# Shaping a minibinder against a CHAP domain

The starting design is a 70-residue minibinder that rests two helices against a CHAP domain-containing protein from Sphingobacteriaceae.

Target sequence: MASLRDRILHIAQNEIGVREATGHNDGKRVEEYLRYTHLGKGHQWCAAFVSWCYGQAGLSQPRNPWSPALFPKARTYGAMRSTSATIVETQSLSRIFGDVASLQNNIHYADIFGIYSPTARRINHVGLVKGVQEQYLITIEGNSSDKVESRRRHLSTIYALADWIGDN

Starting design: MDWQDDRTAVAMLRRFLQQYRRHKDDPNSPEAKDLKSMLRELAAALREYSASFFGNEEDREFFLSLLREI

The predicted pose of the binder on its target:
Amino acid sequence: MASLRDRILHIAQNEIGVREATGHNDGKRVEEYLRYTHLGKGHQWCAAFVSWCYGQAGLSQPRNPWSPALFPKARTYGAMRSTSATIVETQSLSRIFGDVASLQNNIHYADIFGIYSPTARRINHVGLVKGVQEQYLITIEGNSSDKVESRRRHLSTIYALADWIGDN
Amino acid sequence: MDWQDDRTAVAMLRRFLQQYRRHKDDPNSPEAKDLKSMLRELAAALREYSASFFGNEEDREFFLSLLREI
């Protein structure tokens, strides 16, 4: 019997190669991901893609096109806001980036990762954990080079992880 | 990745609230329930991540009015 985590990753794996039609957050499948989160073409779609993959696996949450909304405090691990300090009086984010080893030991397949953008001052890119190899996260992501693709990302670049499944 | 979209959380709240209000005569439909859930999650994220999103009174008043509606 395939686990829920295996089903989510299988769904996402089958989408690898889906790409935008013109490079403006468009195309039949891209717009299907966006529509699942109540948006039309022309919006960034990484969070919509993750939401869509979870929805295809039968989960009603997360379902949101806004990347930070995928990281509520109760489900987030590996980030300053969820792992090391209370929100009210928290310290520098630089301390969070230094905790790569604890992230490596507790990362779950099909969980959601987030990348912080200093320019946007928030998490602005998300994707799915496919696996962990040494100090690297193996991913499946939407809106990466205008397509769904698998990438290899050093754990030090990962700002937060979220577990919406809870079966561990 | 700096091109135009509805990336600001307040703009997304306004957009989803407008969509939610189109269901005023059927607020328990599956689509209305999904939109309400998304609005609540966006609002919760704003409360956790940044008081700076409420750096102007218009956006703060909008956010408070949204919380009364949902």

Nothing here has been measured: structures and outcomes are all computed predictions.

The binder's A9, M12, L42 and F53 gather around target W66, while its F16 lies against target H38, L39 and P65. On the second helix, binder M38 touches target T37, H38 and R63, and binder D34 forms a salt bridge with R63. Each trial alters the template, meaning the best design so far. Swap positions always refer to the binder.

## Trial 1: R to D at position 47

Modelled with the target, this variant seems a weaker binder. R47, on the second helix, has no steady target contact, and the variant has no reliable pose, so contacts cannot explain the cost of reversing this charge.

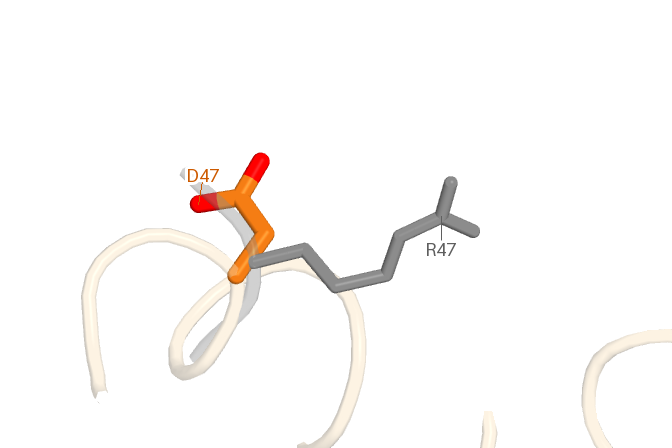
R to D at position 47, with the old side chain gray and the new orange; target residues, blue in close-ups, are too distant to appear. These views use one predicted model apiece and draw its polar contacts as dashes; the discussion ignores those that don't recur across predictions.

## Trial 2: A to V at position 45

Given this swap, the binder is expected to bind about as well as the template. The larger valine keeps alanine's second-helix contacts with target P68 and A69 and reaches P72 as the pose shifts. The extra bulk seems tolerated but unrewarded, so alanine stays.

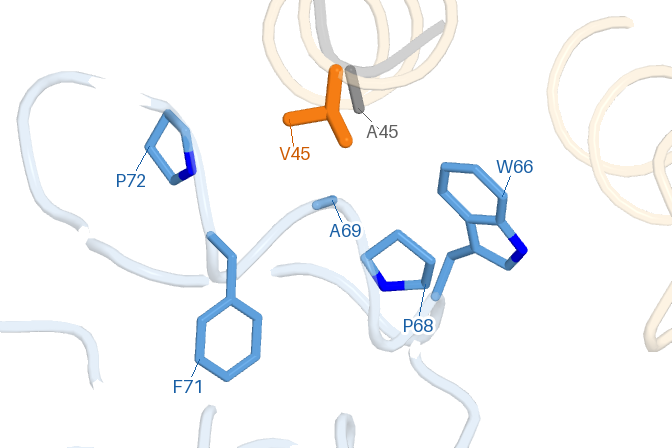
A to V at position 45, with target W66, P68, A69, F71 and P72.

## Trial 3: R to D at position 15, M to D at 38, E to Q at 41

In this model, these swaps appear to weaken binding. In the template, R15 touches target L39, E41 hydrogen-bonds to target Q61, and M38 sits within the interface. Burying a charge in place of methionine could be costly, but the variant has no dependable pose and no swap is isolated.

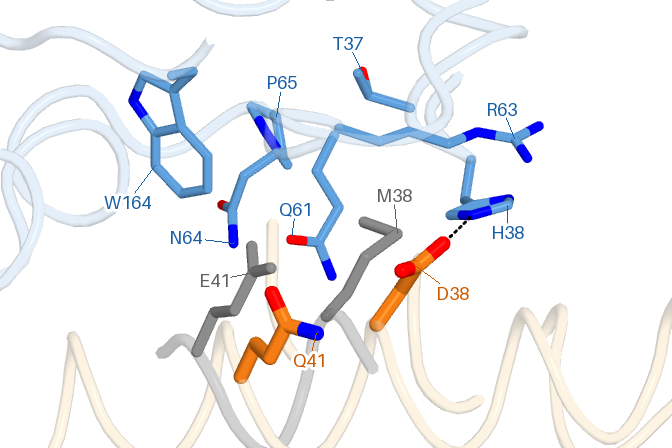
M to D at position 38 and E to Q at 41, near target T37, H38, Q61 and R63.

## Trial 4: D to E at position 6

In a word, the prediction is worse. Loop residue D6 makes no lasting target contact, and glutamate merely lengthens it, yet the complex becomes uncertain. The contacts offer no explanation.

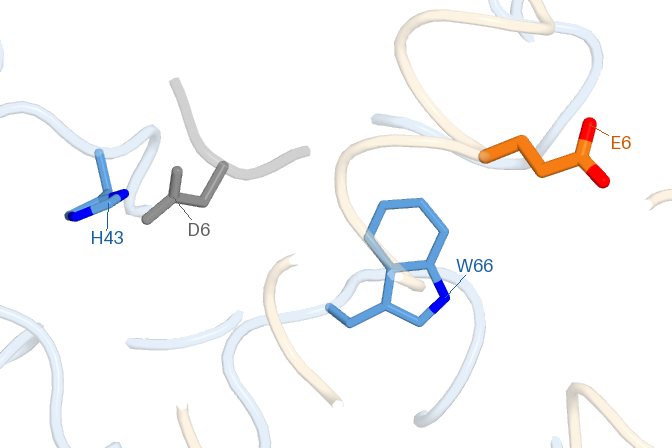
D to E at position 6, laid onto the earlier pose, with target H43 and W66.

## Trial 5: T to D at position 8, M to Y at 12, S to H at 50

Predicted binding shows a gain over the template. The pose shifts, and Y12 on the first helix spans target L39 and W66, where methionine reached only W66. Loop residue H50 meets target W66 and R122, whereas serine had no steady partner; position 8 has none before or after. The rings plausibly cover more nonpolar surface, though credit belongs to the set. All three swaps enter the template.

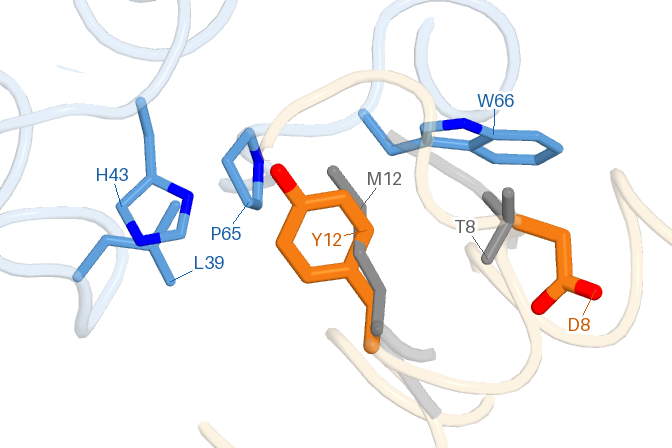
M to Y at position 12 and T to D at 8, with target L39, H43, P65 and W66.

## Trial 6: L to I at position 42

This swap helps binding in the model. Isoleucine, on the second helix, retains leucine's contact with target W66 and adds N64. As the pose shifts, binder W3 reaches target P68 and R122, and binder Q4 hydrogen-bonds to target R121, while binder A45 leaves W66 and A69. Branching nearer the backbone may seat the helix better. I42 is carried forward.

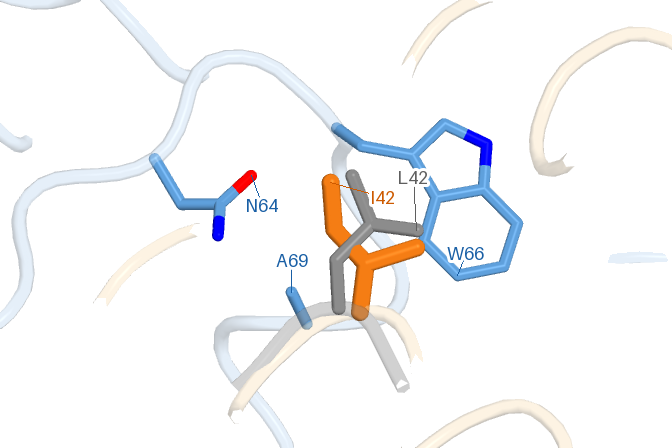
L to I at position 42, with target N64, W66 and A69.

## Trial 7: Q to N at position 4, D to G at 25, M to I at 38

The modelled variant seems about equal to the template as a binder. The shorter N4 loses the bond to target R121, and loop position 25 remains without a partner. I38 keeps a backbone hydrogen bond to target N64 but gives up methionine's packing against T37, H38 and P65. Binder W3 also loses its contacts in the shifted pose, suggesting they are dispensable. The template stands.

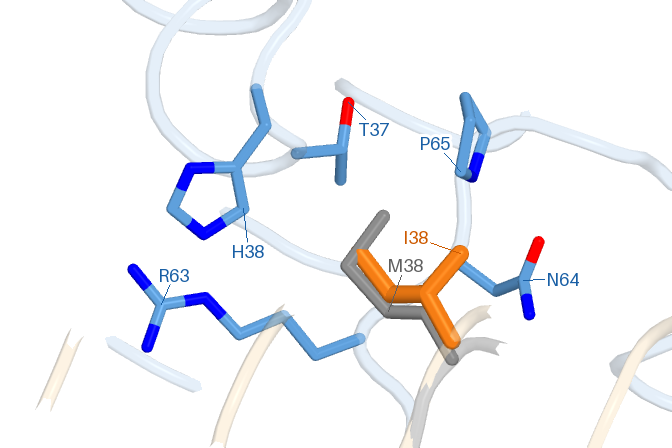
M to I at position 38, with target T37, H38, R63, N64 and P65.

## Trial 8: F to L at position 16, H to R at 23, M to I at 38

With these swaps, the binder is predicted to bind far worse. The pose moves: L16 still touches target L39 and P65 but loses H38, while I38 lies against target T37, R63 and N64. Position 23 has no steady contact either way. Since I38 was tolerated in trial 7, suspicion falls on the lost phenylalanine ring, though this trial cannot isolate it.

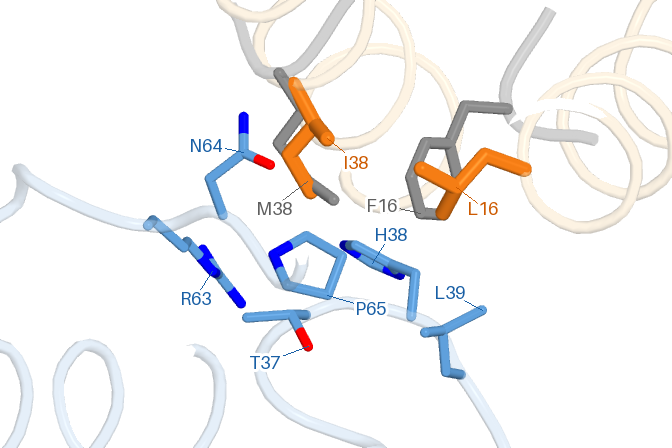
M to I at position 38 and F to L at 16, near target H38, L39, N64 and P65.

## Trial 9: Y to H at position 12, F to Y at 16, E to P at 41

In this model, the trio leaves the binder far worse at binding, with no trustworthy pose. The template's Y12 and F16 both cover target L39 and P65, and both replacements are more polar. E41 now only grazes the target, but proline could distort the second helix. Any of these might contribute.

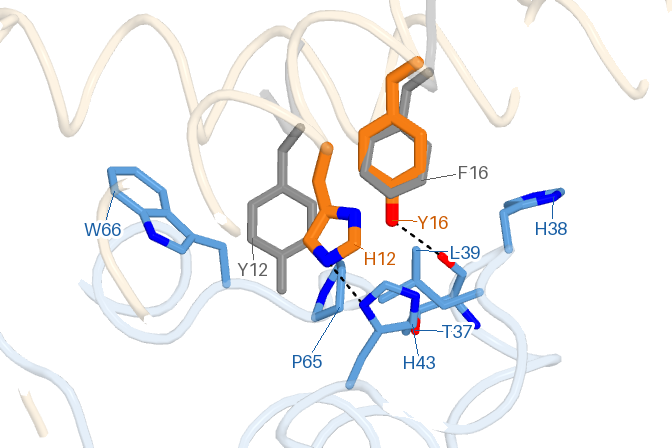
F to Y at position 16 and Y to H at 12, near target H38, L39, P65 and W66.

## Trial 10: D to E at position 34

The predicted effect is essentially neutral. The longer acid preserves the salt bridge with target R63 and trades packing against target H38 for a hydrogen bond, while binder W3 loses its contacts. Either acid apparently suits this site, and the template keeps D34.

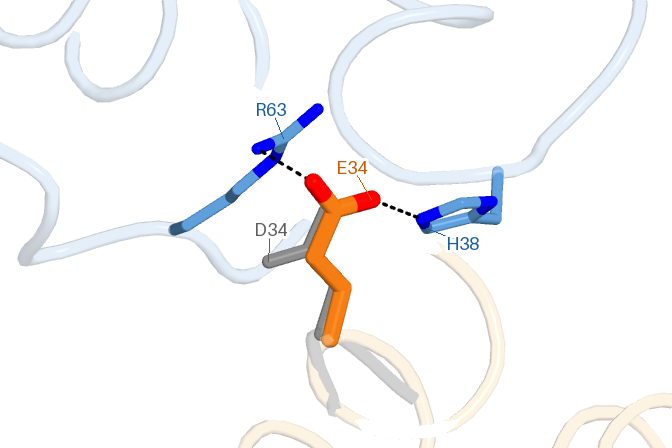
D to E at position 34, with target H38 and R63.

## Trial 11: Q to N at position 4, R to T at 15, D to E at 34

Computed binding is roughly at parity with the template, which is retained. N4 again misses target R121, and T15 only brushes target L39, where arginine packed. E34 bonds to target H38 and R63. The pose shifts and binder E48 loses hydrogen bonds to target K73, so these peripheral contacts appear negotiable.

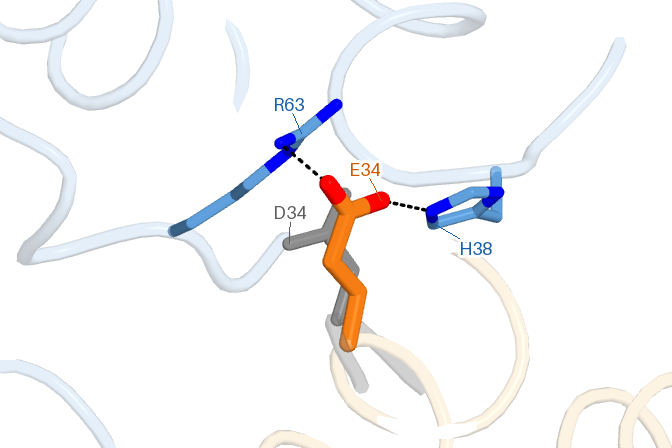
D to E at position 34 in this variant, beside target H38 and R63.

## Trial 12: F to L at position 16

On its own, this swap badly hurts predicted binding. Leucine holds target H38 but loses L39 and P65, and the pose shifts. A new salt bridge from binder D2 to target R122 does not rescue it. The leucine keeps different contacts from those in trial 8, but neither time spans the whole patch, suggesting that phenylalanine's broad, flat ring matters.

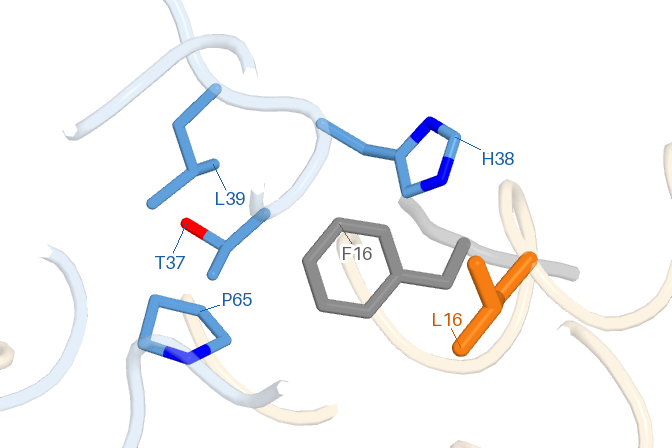
F to L at position 16, with target T37, H38, L39 and P65.

## Trial 13: R to A at position 15, D to E at 34, M to R at 38

This variant is modelled as a far weaker binder, and its placement is uncertain. E34 and a shorter residue at 15 were tolerated earlier, making R38 the likeliest cause. It puts a positive charge near target R63, where methionine packed against T37, H38 and P65.

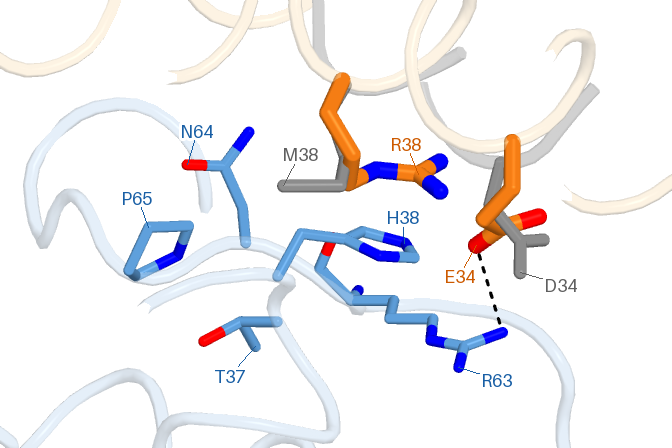
M to R at position 38 and D to E at 34, near target T37, H38, R63 and P65.

## Trial 14: D to M at position 34

Given methionine here, the binder is predicted to bind worse. The new side chain still touches target R63 but cannot form aspartate's salt bridge, and it loses target H38. The shifted pose also breaks the template's salt bridge between binder D8 and target R122. With glutamate tolerated at 34, negative charge seems more important than length.

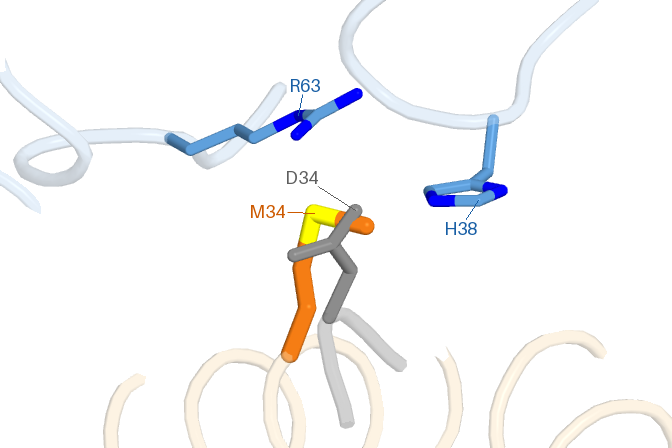
D to M at position 34, with target H38 and R63.

## Trial 15: F to Q at position 16, D to Y at 34, Y to R at 49

In this model, the combination leaves binding far weaker and shifts the pose. Q16 replaces the ring's packing with a hydrogen bond to target H38. Y34 touches target H38 and R63 without a salt bridge. R49 abandons tyrosine's contacts with target F71 and K73, bonding to the backbone of R121 close to the like-charged R122. Each change is a plausible liability.

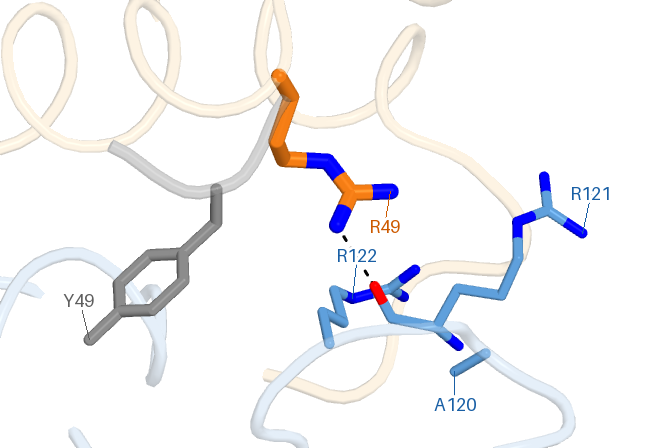
Y to R at position 49, the old binder laid onto the new pose, with target A120, R121 and R122.

## Trial 16: M to N at position 1, Y to S at 12, E to R at 31

The prediction, in short, is far worse. Position 1 only skims the target with either residue, and R31 keeps glutamate's contact with target H38, adding a hydrogen bond. S12, however, scarcely reaches target L39 and H43 in the altered pose, where tyrosine covered L39, P65 and W66. That lost coverage is the most plausible cause, though it is not isolated.

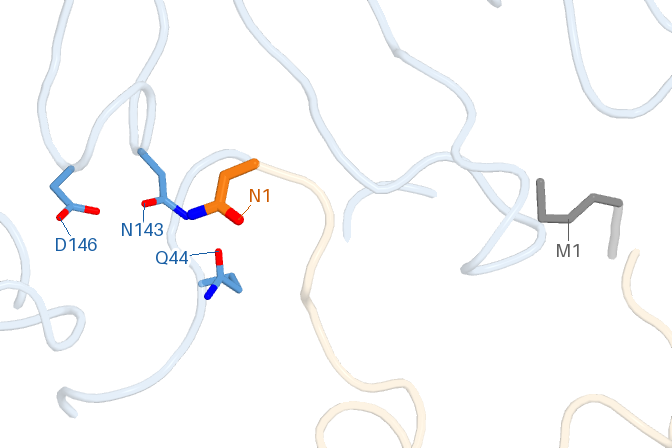
M to N at position 1, the old binder laid onto the new pose, with target Q44, N143 and D146.

## Trial 17: D to E at position 34, M to I at 38, E to G at 41

Predicted binding shows a gain over the template. E34 keeps the salt bridge to target R63 and adds a hydrogen bond to H38. I38 packs against target T37, N64 and P65, giving up H38 but preserving the backbone bond to N64. G41, like the glutamate before it, hardly meets the target. Binder A45 gains target P68, while binder Y12 loses P65 and binder I42 loses N64. Removing the side chain at 41 may ease the fit, but the gain can be assigned only to the combination. All three swaps are kept.

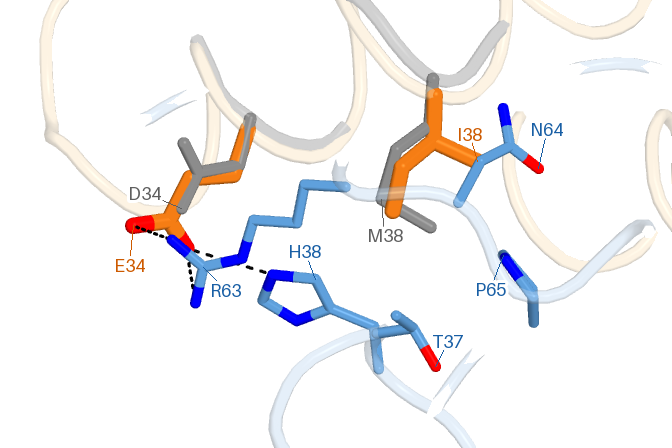
M to I at position 38 and D to E at 34, with target T37, H38, R63, N64 and P65.

## What the target asks of a binder

The best design comes from trial 17 and carries D8, Y12, E34, I38, G41, I42 and H50. It is predicted to bind far better than the starting design, with a confidently modelled interface.

Final design: MDWQDDRDAVAYLRRFLQQYRRHKDDPNSPEAKELKSILRGIAAALREYHASFFGNEEDREFFLSLLREI

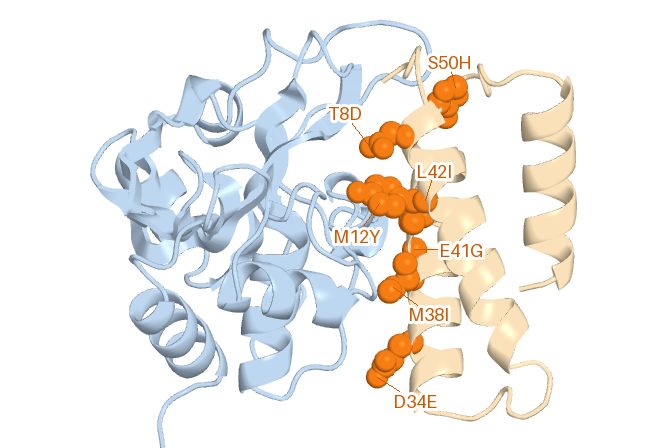
The final complex, target pale blue and binder pale orange, with side chains that differ from the start as orange spheres.

The predictions favor broad nonpolar coverage of target L39, P65 and W66. On the binder's first helix, that means phenylalanine at 16, the best-supported requirement, and probably a large ring such as tyrosine at 12. On the second, they favor isoleucine at 42 against target W66, an uncharged, hydrophobic methionine or isoleucine at 38, and an acid at 34 facing target R63. Around this core, binder D8 pairs with target R122, and binder E48 and Y49 bond to the target backbone at K73 and F71, though their individual value is untested.

The predictions argue against shrinking the rings at 12 and 16, placing a charge at 38, or removing the acid at 34. Extra contacts alone are no guarantee of improvement, and even residues without a steady target contact, such as binder D6 and R47, can be costly to change.